Interviewer: The target is a BrnT family toxin from Actinomycetes: MHCVCNTLLLVHSEIYWTERSEEHIARHGVDPEEVEDVVFCRPHWFSDGRQGTTLCHGVTRAGRYLLVVLAESAVVPSAWYCATARDMTAAERRLFLKRTS

The starting nanobody, numbered sequentially rather than by an antibody scheme, is: EVQLVESGGGLVQAGGSLRLSCAASGFTYSDHSMDWYRQAPGKQRVVVASISSGGYIWYSNSVKGRFTISRDNAKNTVYLQMNSLKPEDTAVYYCAAEDQWGGDVDYQYYWGQGTQVTVSS

Predicted starting complex, target first:
């Protein structure tokens, strides 16, 4: 079992994008497709973030290691809102590889 | 102690140039995305340029083509070269280290004190 990108099988089946959230991640050179790779496809792992957010560490199809910060969408029930996304630090990537190997 | 110290601001004629510097200390500088923000009188502070830890560069539309951001990780310094300055560029310019959200122990933006840039017509 590898990447499973079927949103019908997930509690949060989509990410609700806005101009603001897309522009924000663009500041880090990240596009929505990369975020969706990380959130909906393995390998990834989720943890609790600050202020009620959910953190998702994962890898895009192109091999890019990202941290994605998610919150519940206020607009679309059972959707994520992407608060930010960035490249993992070297330390974060090492821990991620340990946890997902 | 975390410090971000901006320098290079001043008074300049429209069409002129300035180079801002931001020296960073007290944190793992190379892991942070670094930003330049500006705040014009009576307005909200807004981001105008960013440079990621991996070297990805972004500009707002208002400065694209005129401003150039760069970083020197060996000196823990980020720069903003501002060319073709206009009166609407007048603002206090702030250097910021972005919140890492889930990185080391840094859970907040770090800000400099600001440096004034005034562009006369």
């Amino acid at each position: 079992m590898h990447c499973v990108c079927n949103t019908l099988l997930l509690v949060h089946s989509e990410i609700y994008w806005t101009e603001r959230s897309e522009e924000h991640i663009a500041r880090h050179g990240v596009d929505p497709e990369e975020v969706e790779d990380v959130v909906f496809c393995r390998p990834h792992w989720f943890s609790d973030g600050r202020q009620g957010t959910t953190l998702c560490h994962g890898v895009t199809r192109a091999g890019r290691y990202l941290l994605v910060v998610l919150a519940e969408s206020a607009v679309v029930p059972s959707a994520w809102y992407c608060a930010t996304a960035r490249d993992m630090t070297a330390a974060e990537r090492r821990l991620f590889l340990k946890r997902t190997s | 102690e975390v410090q971000l110290v901006e320098s290079g601001g001043g008074l300049v004629q429209a069409g002129g140039s300035l180079r801002l510097s931001c020296a960073a200390s007290g944190f793992t500088y190379s892991d942070h995305s670094m930003d330049w923000y500006r705040q014009a009188p009576g307005k909200q502070r807004v981001v105008v340029a960013s440079i990621s830890s991996g070297g990805y560069i972004w500009y707002s539309n208002s400065v694209k083509g005129r401003f150039t951001i760069s970083r020197d990780n060996a000196k823990n310094t980020v720069y903003l070269q501002m060319n073709s300055l206009k009166p609407e560029d007048t603002a206090v310019y702030y250097c910021a280290a972005e919140d890492q959200w889930g990185g080391d122990v840094d859970y907040q933006y770090y800000w400099g004190q600001g440096t004034q840039v005034t562009v006369s017509s």

All structures and binding outcomes here are computed predictions, not laboratory measurements.

What do the binder edits W58->D and W101->F do?

Designer: The variant ranks far worse than the start. W58 in CDR2 lies against target R27, and W101 in CDR3 covers target R50, T53, V69 and T84. With both changed, the model cannot place the binder reliably. Losing broad ring surfaces may be the cost, but either edit could be responsible.

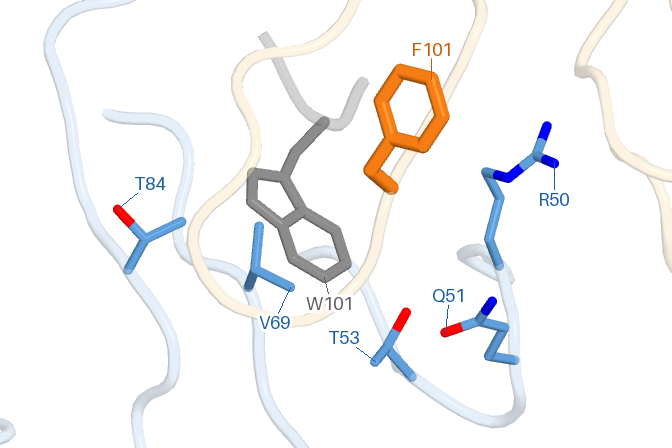
W101->F is shown with the old side chain gray, the new one orange, and target R50, Q51, T53, V69 and T84 blue. Only one of the repeated predictions is pictured each time, with dashes for its possible hydrogen bonds; the description keeps to bonds found in a majority of the models.

Interviewer: What about Y56->S with Q100->I, again from the start?

Designer: Predicted affinity decreases sharply, so the start stays. Y56 in CDR2 rests on target R27, H28 and G29, a stretch serine is probably too small to cover. Q100 in CDR3 has a backbone hydrogen bond to target R86. No dependable pose emerges to tell the two effects apart.

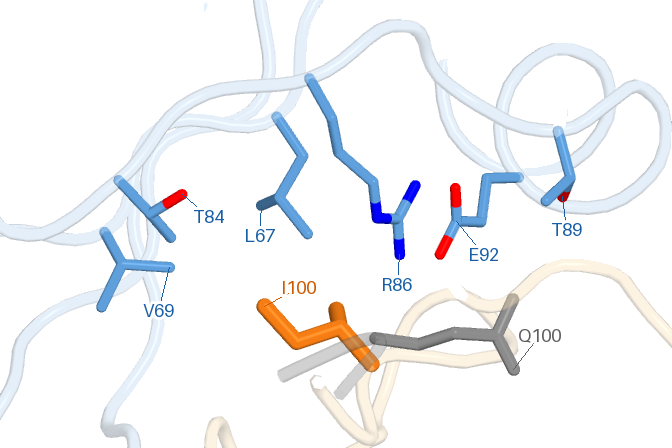
Q100->I is shown with target L67, V69, T84, R86, T89 and E92.

Interviewer: And W101->Y with V105->R?

Designer: This ranks better and becomes the best design so far. The pose shifts: binder Y101 leaves the tryptophan's patch to lie against target L55 and L67 and hydrogen bond to E92, a setting that suits a ring with a polar tip. Binder V105 has no stable contact, whereas R105 reaches target Y81 and hydrogen bonds to the backbone of E72. Binder Y107 loses its backbone hydrogen bond to target R50. The gain belongs to the pair of edits.

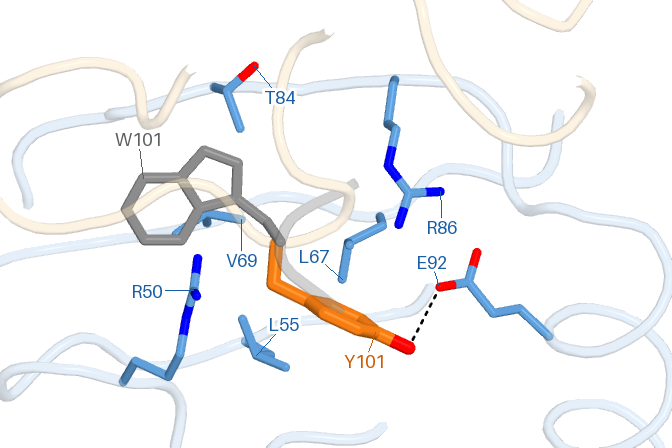
W101->Y is shown with target R50, L55, L67, V69, T84, R86 and E92.

Interviewer: With those carried forward, how does R105->N fare?

Designer: It ranks worse, so arginine stays. Asparagine gives up the contacts with target E72 and Y81 and only grazes Q51. Since this is a lone edit, it suggests that arginine's reach or charge is useful in this part of CDR3.

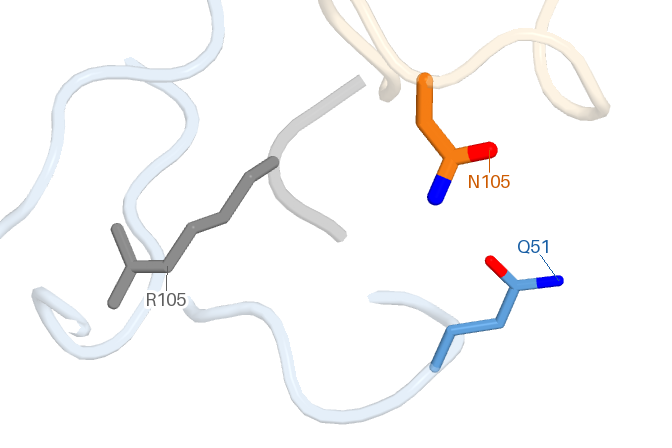
R105->N is shown near target Q51, with the old binder laid onto the new pose.

Interviewer: What happens with D99->E and R105->Q?

Designer: By the model, the variant is much less likely to bind. Beforehand, D99 in CDR3 forms a salt bridge with target R50, and binder R105 meets target E72 and Y81. Afterwards the placement is uncertain. Glutamate keeps the negative charge but holds it farther out, which may spoil the geometry, though losing the arginine could also contribute.

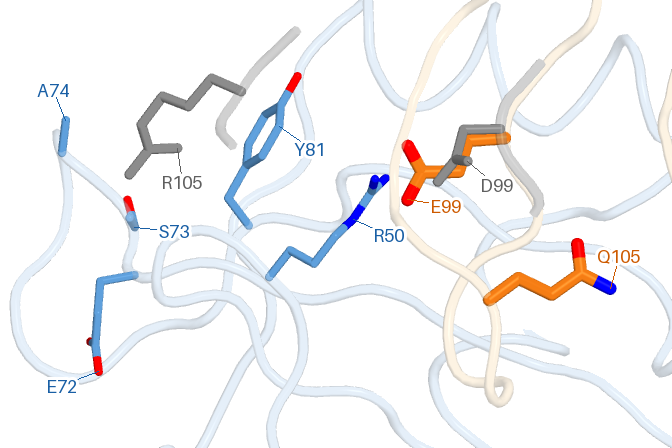
R105->Q and D99->E are shown with target R50, E72 and Y81, with the variant laid onto the earlier design's pose.

Interviewer: How about W58->E alone?

Designer: It is predicted to be strongly deleterious. An acid might seem a natural partner for target R27, but replacing the tryptophan that lies against it leaves no trustworthy complex. Arginine has a flat end that sits well on aromatic rings, so I infer that this position needs a surface more than an opposite charge.

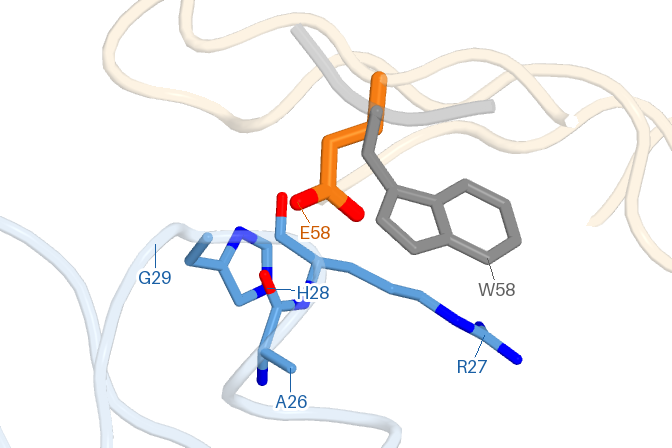
W58->E is shown with target A26, R27, H28 and G29.

Interviewer: What do G54->S and Q108->G give?

Designer: Predicted affinity increases, and both are carried forward. Glycine 54 in CDR2 has no lasting contact, while serine sits against target D87 and hydrogen bonds to it, as a small hydroxyl readily does with an acid. In CDR3, Q108 only brushes target Q51, and glycine holds no contact. Binder Y101 loses its hydrogen bond to target E92. The D87 contact is a plausible explanation, but neither edit appears alone.

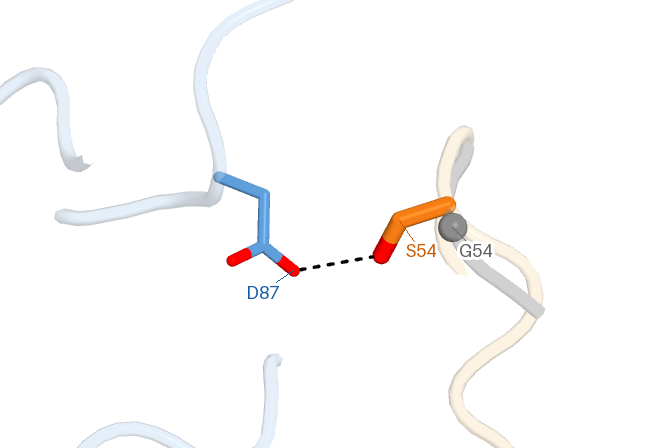
G54->S is shown with target D87.

Interviewer: And S33->N together with Y56->V?

Designer: That ranks far below the best design so far. S33 in CDR1 just skims target H28, while binder Y56 spans target R27, H28 and G29. The variant has no reliable pose. Both small replacements for Y56 accompany large losses, which points to a need for the ring, although each comes with another edit.

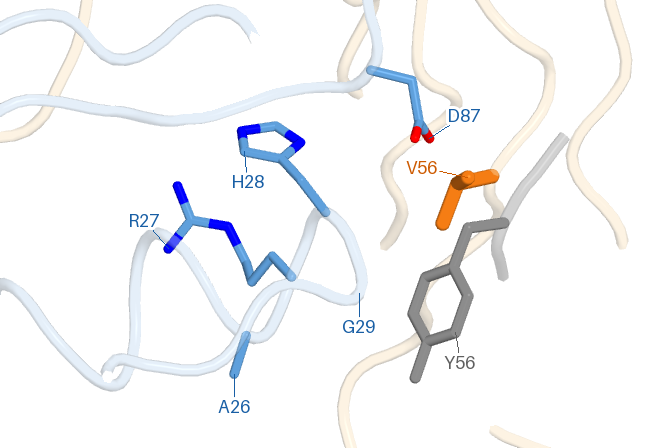
Y56->V is shown with target A26, R27, H28, G29 and D87.

Interviewer: What about D35->Y and D104->T?

Designer: Predicted affinity falls steeply. D35 in CDR1 forms a salt bridge with target R27. D104 in CDR3 nestles among target R20, H24 and Y81, with a backbone hydrogen bond to R20 and a hydrogen bond to Y81. The new contacts cannot be read with confidence, but removing acids beside these arginines plausibly weakens the charge match.

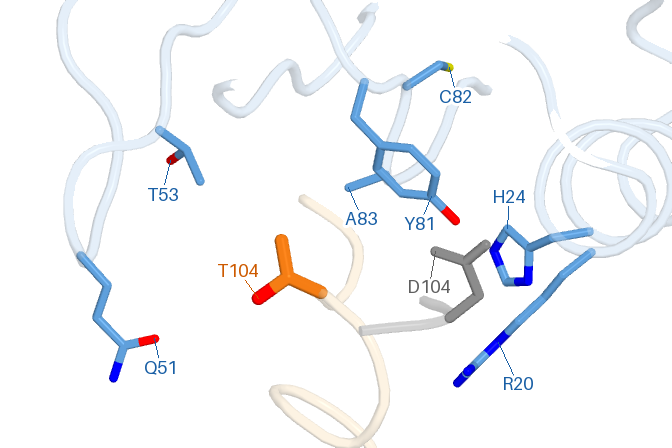
D104->T is shown with target R20, H24, Y81 and A83, with the variant laid onto the earlier design's pose.

Interviewer: How do D99->Y and D104->W compare?

Designer: They rank far worse. Binder D99 can no longer offer its charge to target R50, and a bulky ring replaces the compact acid beside target R20, H24 and Y81. The model settles on no convincing arrangement, so lost charge and crowding are both possible causes.

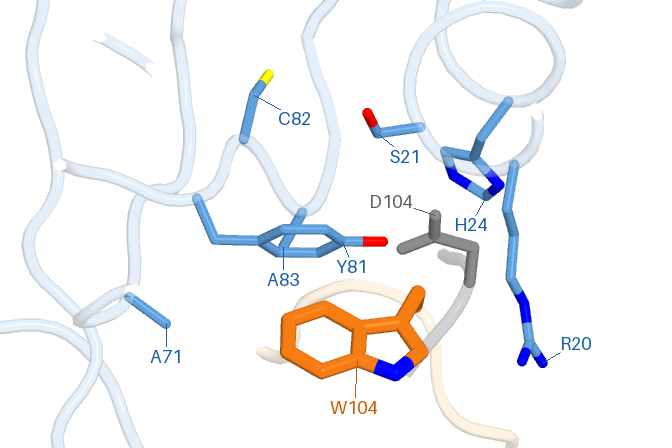
D104->W is shown with target R20, S21, H24, Y81 and A83.

Interviewer: What does E98->Y do?

Designer: It makes binding much less likely, by the model. In the best design so far, E98 in CDR3 hydrogen bonds to target H28. Tyrosine can form hydrogen bonds too, yet the binder no longer docks with any certainty. The site probably needs glutamate's charge or its slimmer, flexible shape.

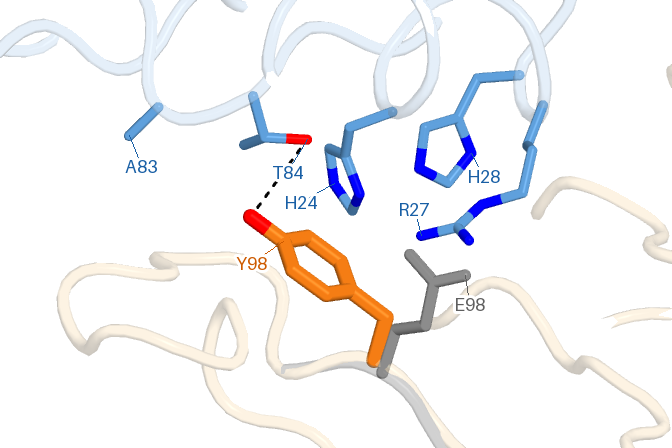
E98->Y is shown with target H24, R27, H28, A83 and T84.

Interviewer: And S33->I?

Designer: It is predicted to be neutral and is not kept. Isoleucine makes fuller contact with target H28 than serine does, but binder D35 loses its salt bridge to target R27. The gain and the loss may cancel.

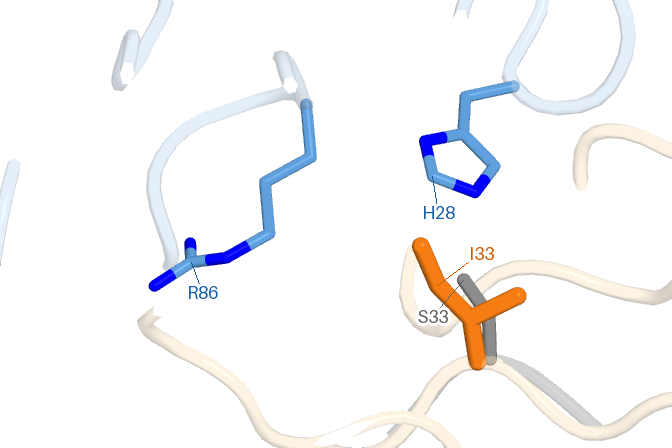
S33->I is shown with target H28 and R86.

Interviewer: What comes of D99->W with R105->Y?

Designer: The pair is predicted to be highly deleterious. It replaces the acid paired with target R50 and the arginine resting on target Y81, leaving the pose unresolved. Every replacement of binder D99 accompanies a large drop, consistent with a need for a short acid, though none isolates it.

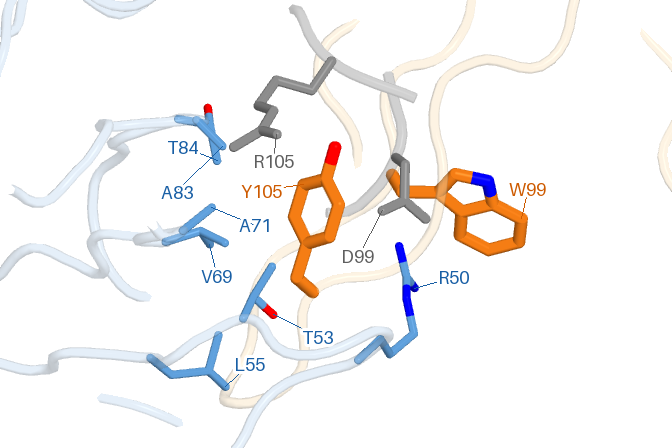
R105->Y and D99->W are shown with target R50, T53, V69 and A83, with the variant laid onto the earlier design's pose.

Interviewer: How about W58->Y with R105->V?

Designer: The variant ranks worse. Binder Y58 still lies against target R27, but V105 leaves target Y81 and only brushes T53 and A83. Binder D104 loses its backbone hydrogen bond to target R20 while gaining contact with A83. New hydrogen bonds, from binder Y101 to target E92 and binder Y107 to the target R50 backbone, do not make up the difference. Shortening residue 105 may be the cost, as with asparagine, but W58->Y could share in it.

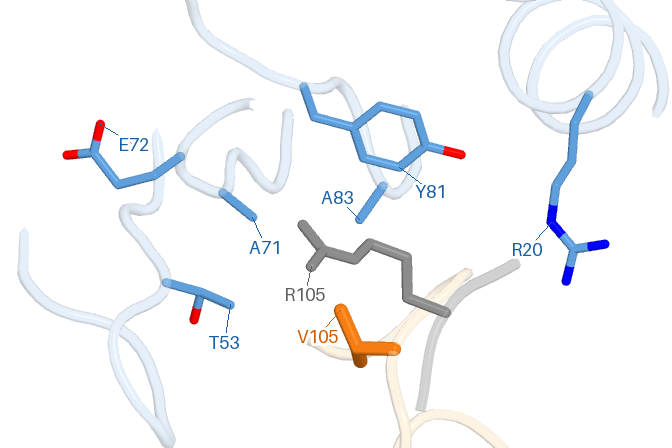
R105->V is shown with target R20, T53, E72, Y81 and A83.

Interviewer: And W58->Y with Q100->I?

Designer: Predicted affinity decreases greatly. The original residues meet target R27 and R86 respectively, and the variant cannot be positioned reliably. Since Y58 keeps its contact in the previous variant, suspicion falls on Q100->I. Its backbone hydrogen bond does not explain a side-chain preference, though a branched residue might distort the loop.

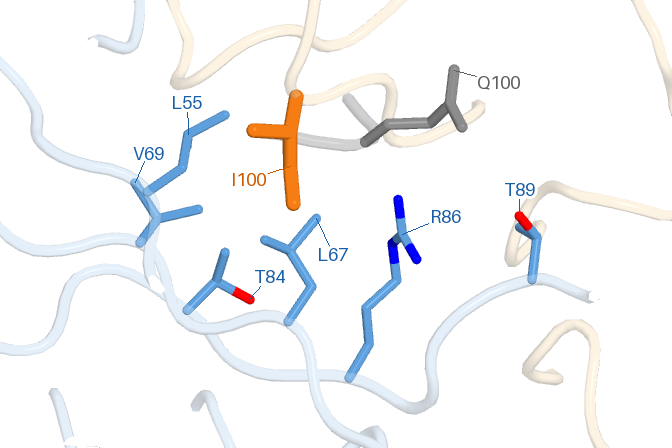
Q100->I is shown with target L55, L67, V69, T84, R86 and T89.

Interviewer: What do Y56->S and D104->S do?

Designer: Together they rank far worse, and neither is kept. One removes the ring covering target R27, H28 and G29, and the other removes the acid beside target R20, H24 and Y81. No credible complex remains. Serine may supply too little surface at one site, no charge at the other, or both.

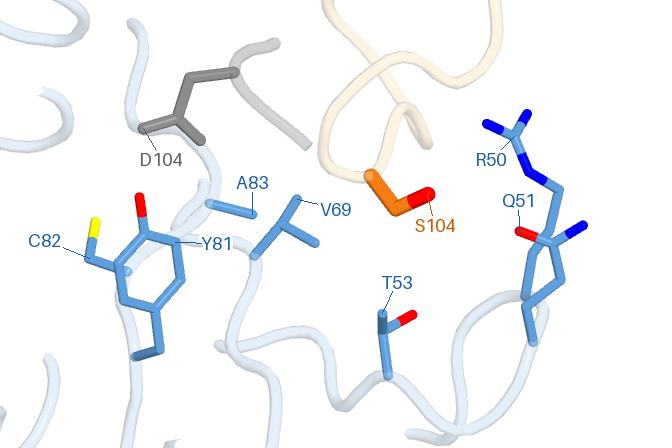
D104->S is shown with target R50, T53, Y81 and A83, with the variant laid onto the earlier design's pose.

Interviewer: What about Y107->W and G108->W?

Designer: These CDR3 edits are predicted to be beneficial and join the best design so far. W107 keeps the tyrosine's contact with target Q51. W108 lightly touches target R50, Q51 and T53, where glycine has no steady partner, and binder Y101 regains its hydrogen bond to target E92. Added surface or a better-seated loop could explain the gain, which cannot be assigned to either edit.

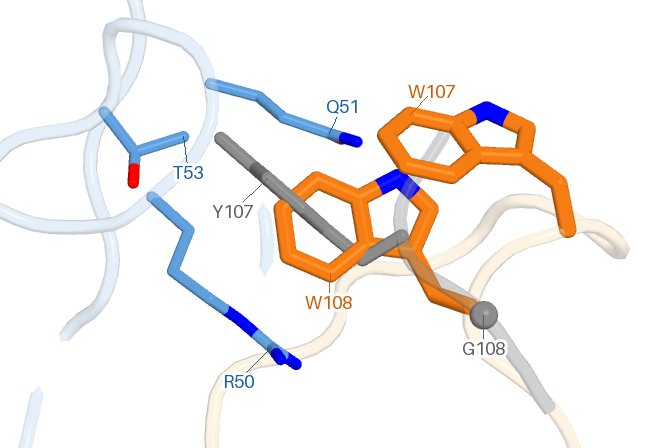
Y107->W and G108->W are shown with target R50, Q51 and T53, with the old binder laid onto the new pose.

Interviewer: How does the binder's S50->T fare?

Designer: By the model it is more likely to bind, so the edit is carried forward. This CDR2 serine hardly reaches target R27, whereas threonine presses against it and forms a hydrogen bond. The extra methyl group may fill space and orient the hydroxyl. Binder S52 also gains contact with target H28, while binder Y37 loses a hydrogen bond to target R27.

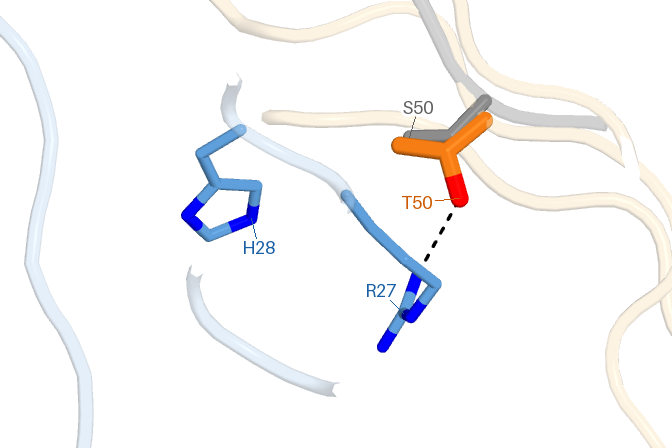
S50->T is shown with target R27 and H28.

Interviewer: And E98->Y in this background?

Designer: Again it ranks far worse. Here binder E98 has a salt bridge to target R27 as well as its hydrogen bond to H28, and tyrosine leaves the docking in doubt. The same result in two backgrounds strengthens the inference that glutamate's charge or shape matters.

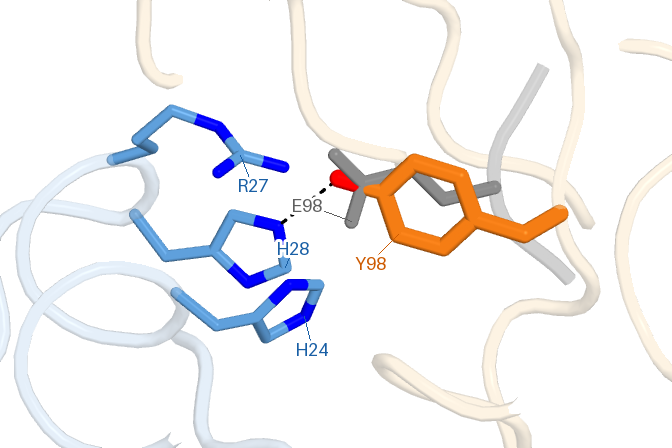
E98->Y is shown with target H24, R27 and H28.

Interviewer: Which design is best overall?

Designer: The one carrying S50->T, G54->S, W101->Y, V105->R, Y107->W and Q108->W, the last by way of glycine. It ranks far better than the start and has a confidently predicted interface: EVQLVESGGGLVQAGGSLRLSCAASGFTYSDHSMDWYRQAPGKQRVVVATISSSGYIWYSNSVKGRFTISRDNAKNTVYLQMNSLKPEDTAVYYCAAEDQYGGDRDWWYYWGQGTQVTVSS

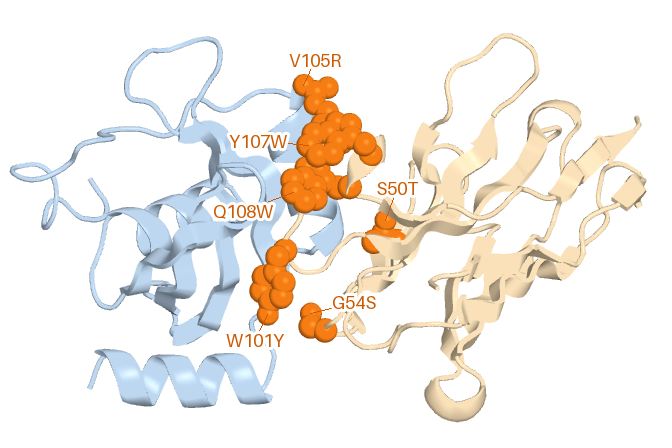
The whole final complex is shown with the target pale blue, the binder pale orange, and side chains that differ from the start as orange spheres.

Interviewer: So what does this target want from a binder?

Designer: The predictions favor surrounding R27 and H28 on the target's helix with mixed chemistry: acids at binder 35 and 98, aromatic rings at 56 and 58, and threonine at 50. Single edits support E98, W58 and T50 most directly.

They also favor short acids at binder 99, facing target R50, and at 104, beside target R20, H24 and Y81, though that evidence comes from paired edits. The same caution applies to binder S54 at target D87, Q100 at target R86, Y101 at target L55, L67 and E92, and W108 at target R50 and Q51. Arginine is preferred at binder 105, although it finally lies against the like-charged target R20, so charge pairing does not explain it.

The predictions argue against an acid at binder 58, tyrosine at 98 and a shorter residue at 105. Less directly, they disfavor shrinking Y56, placing isoleucine at 100, or replacing the interface aspartates.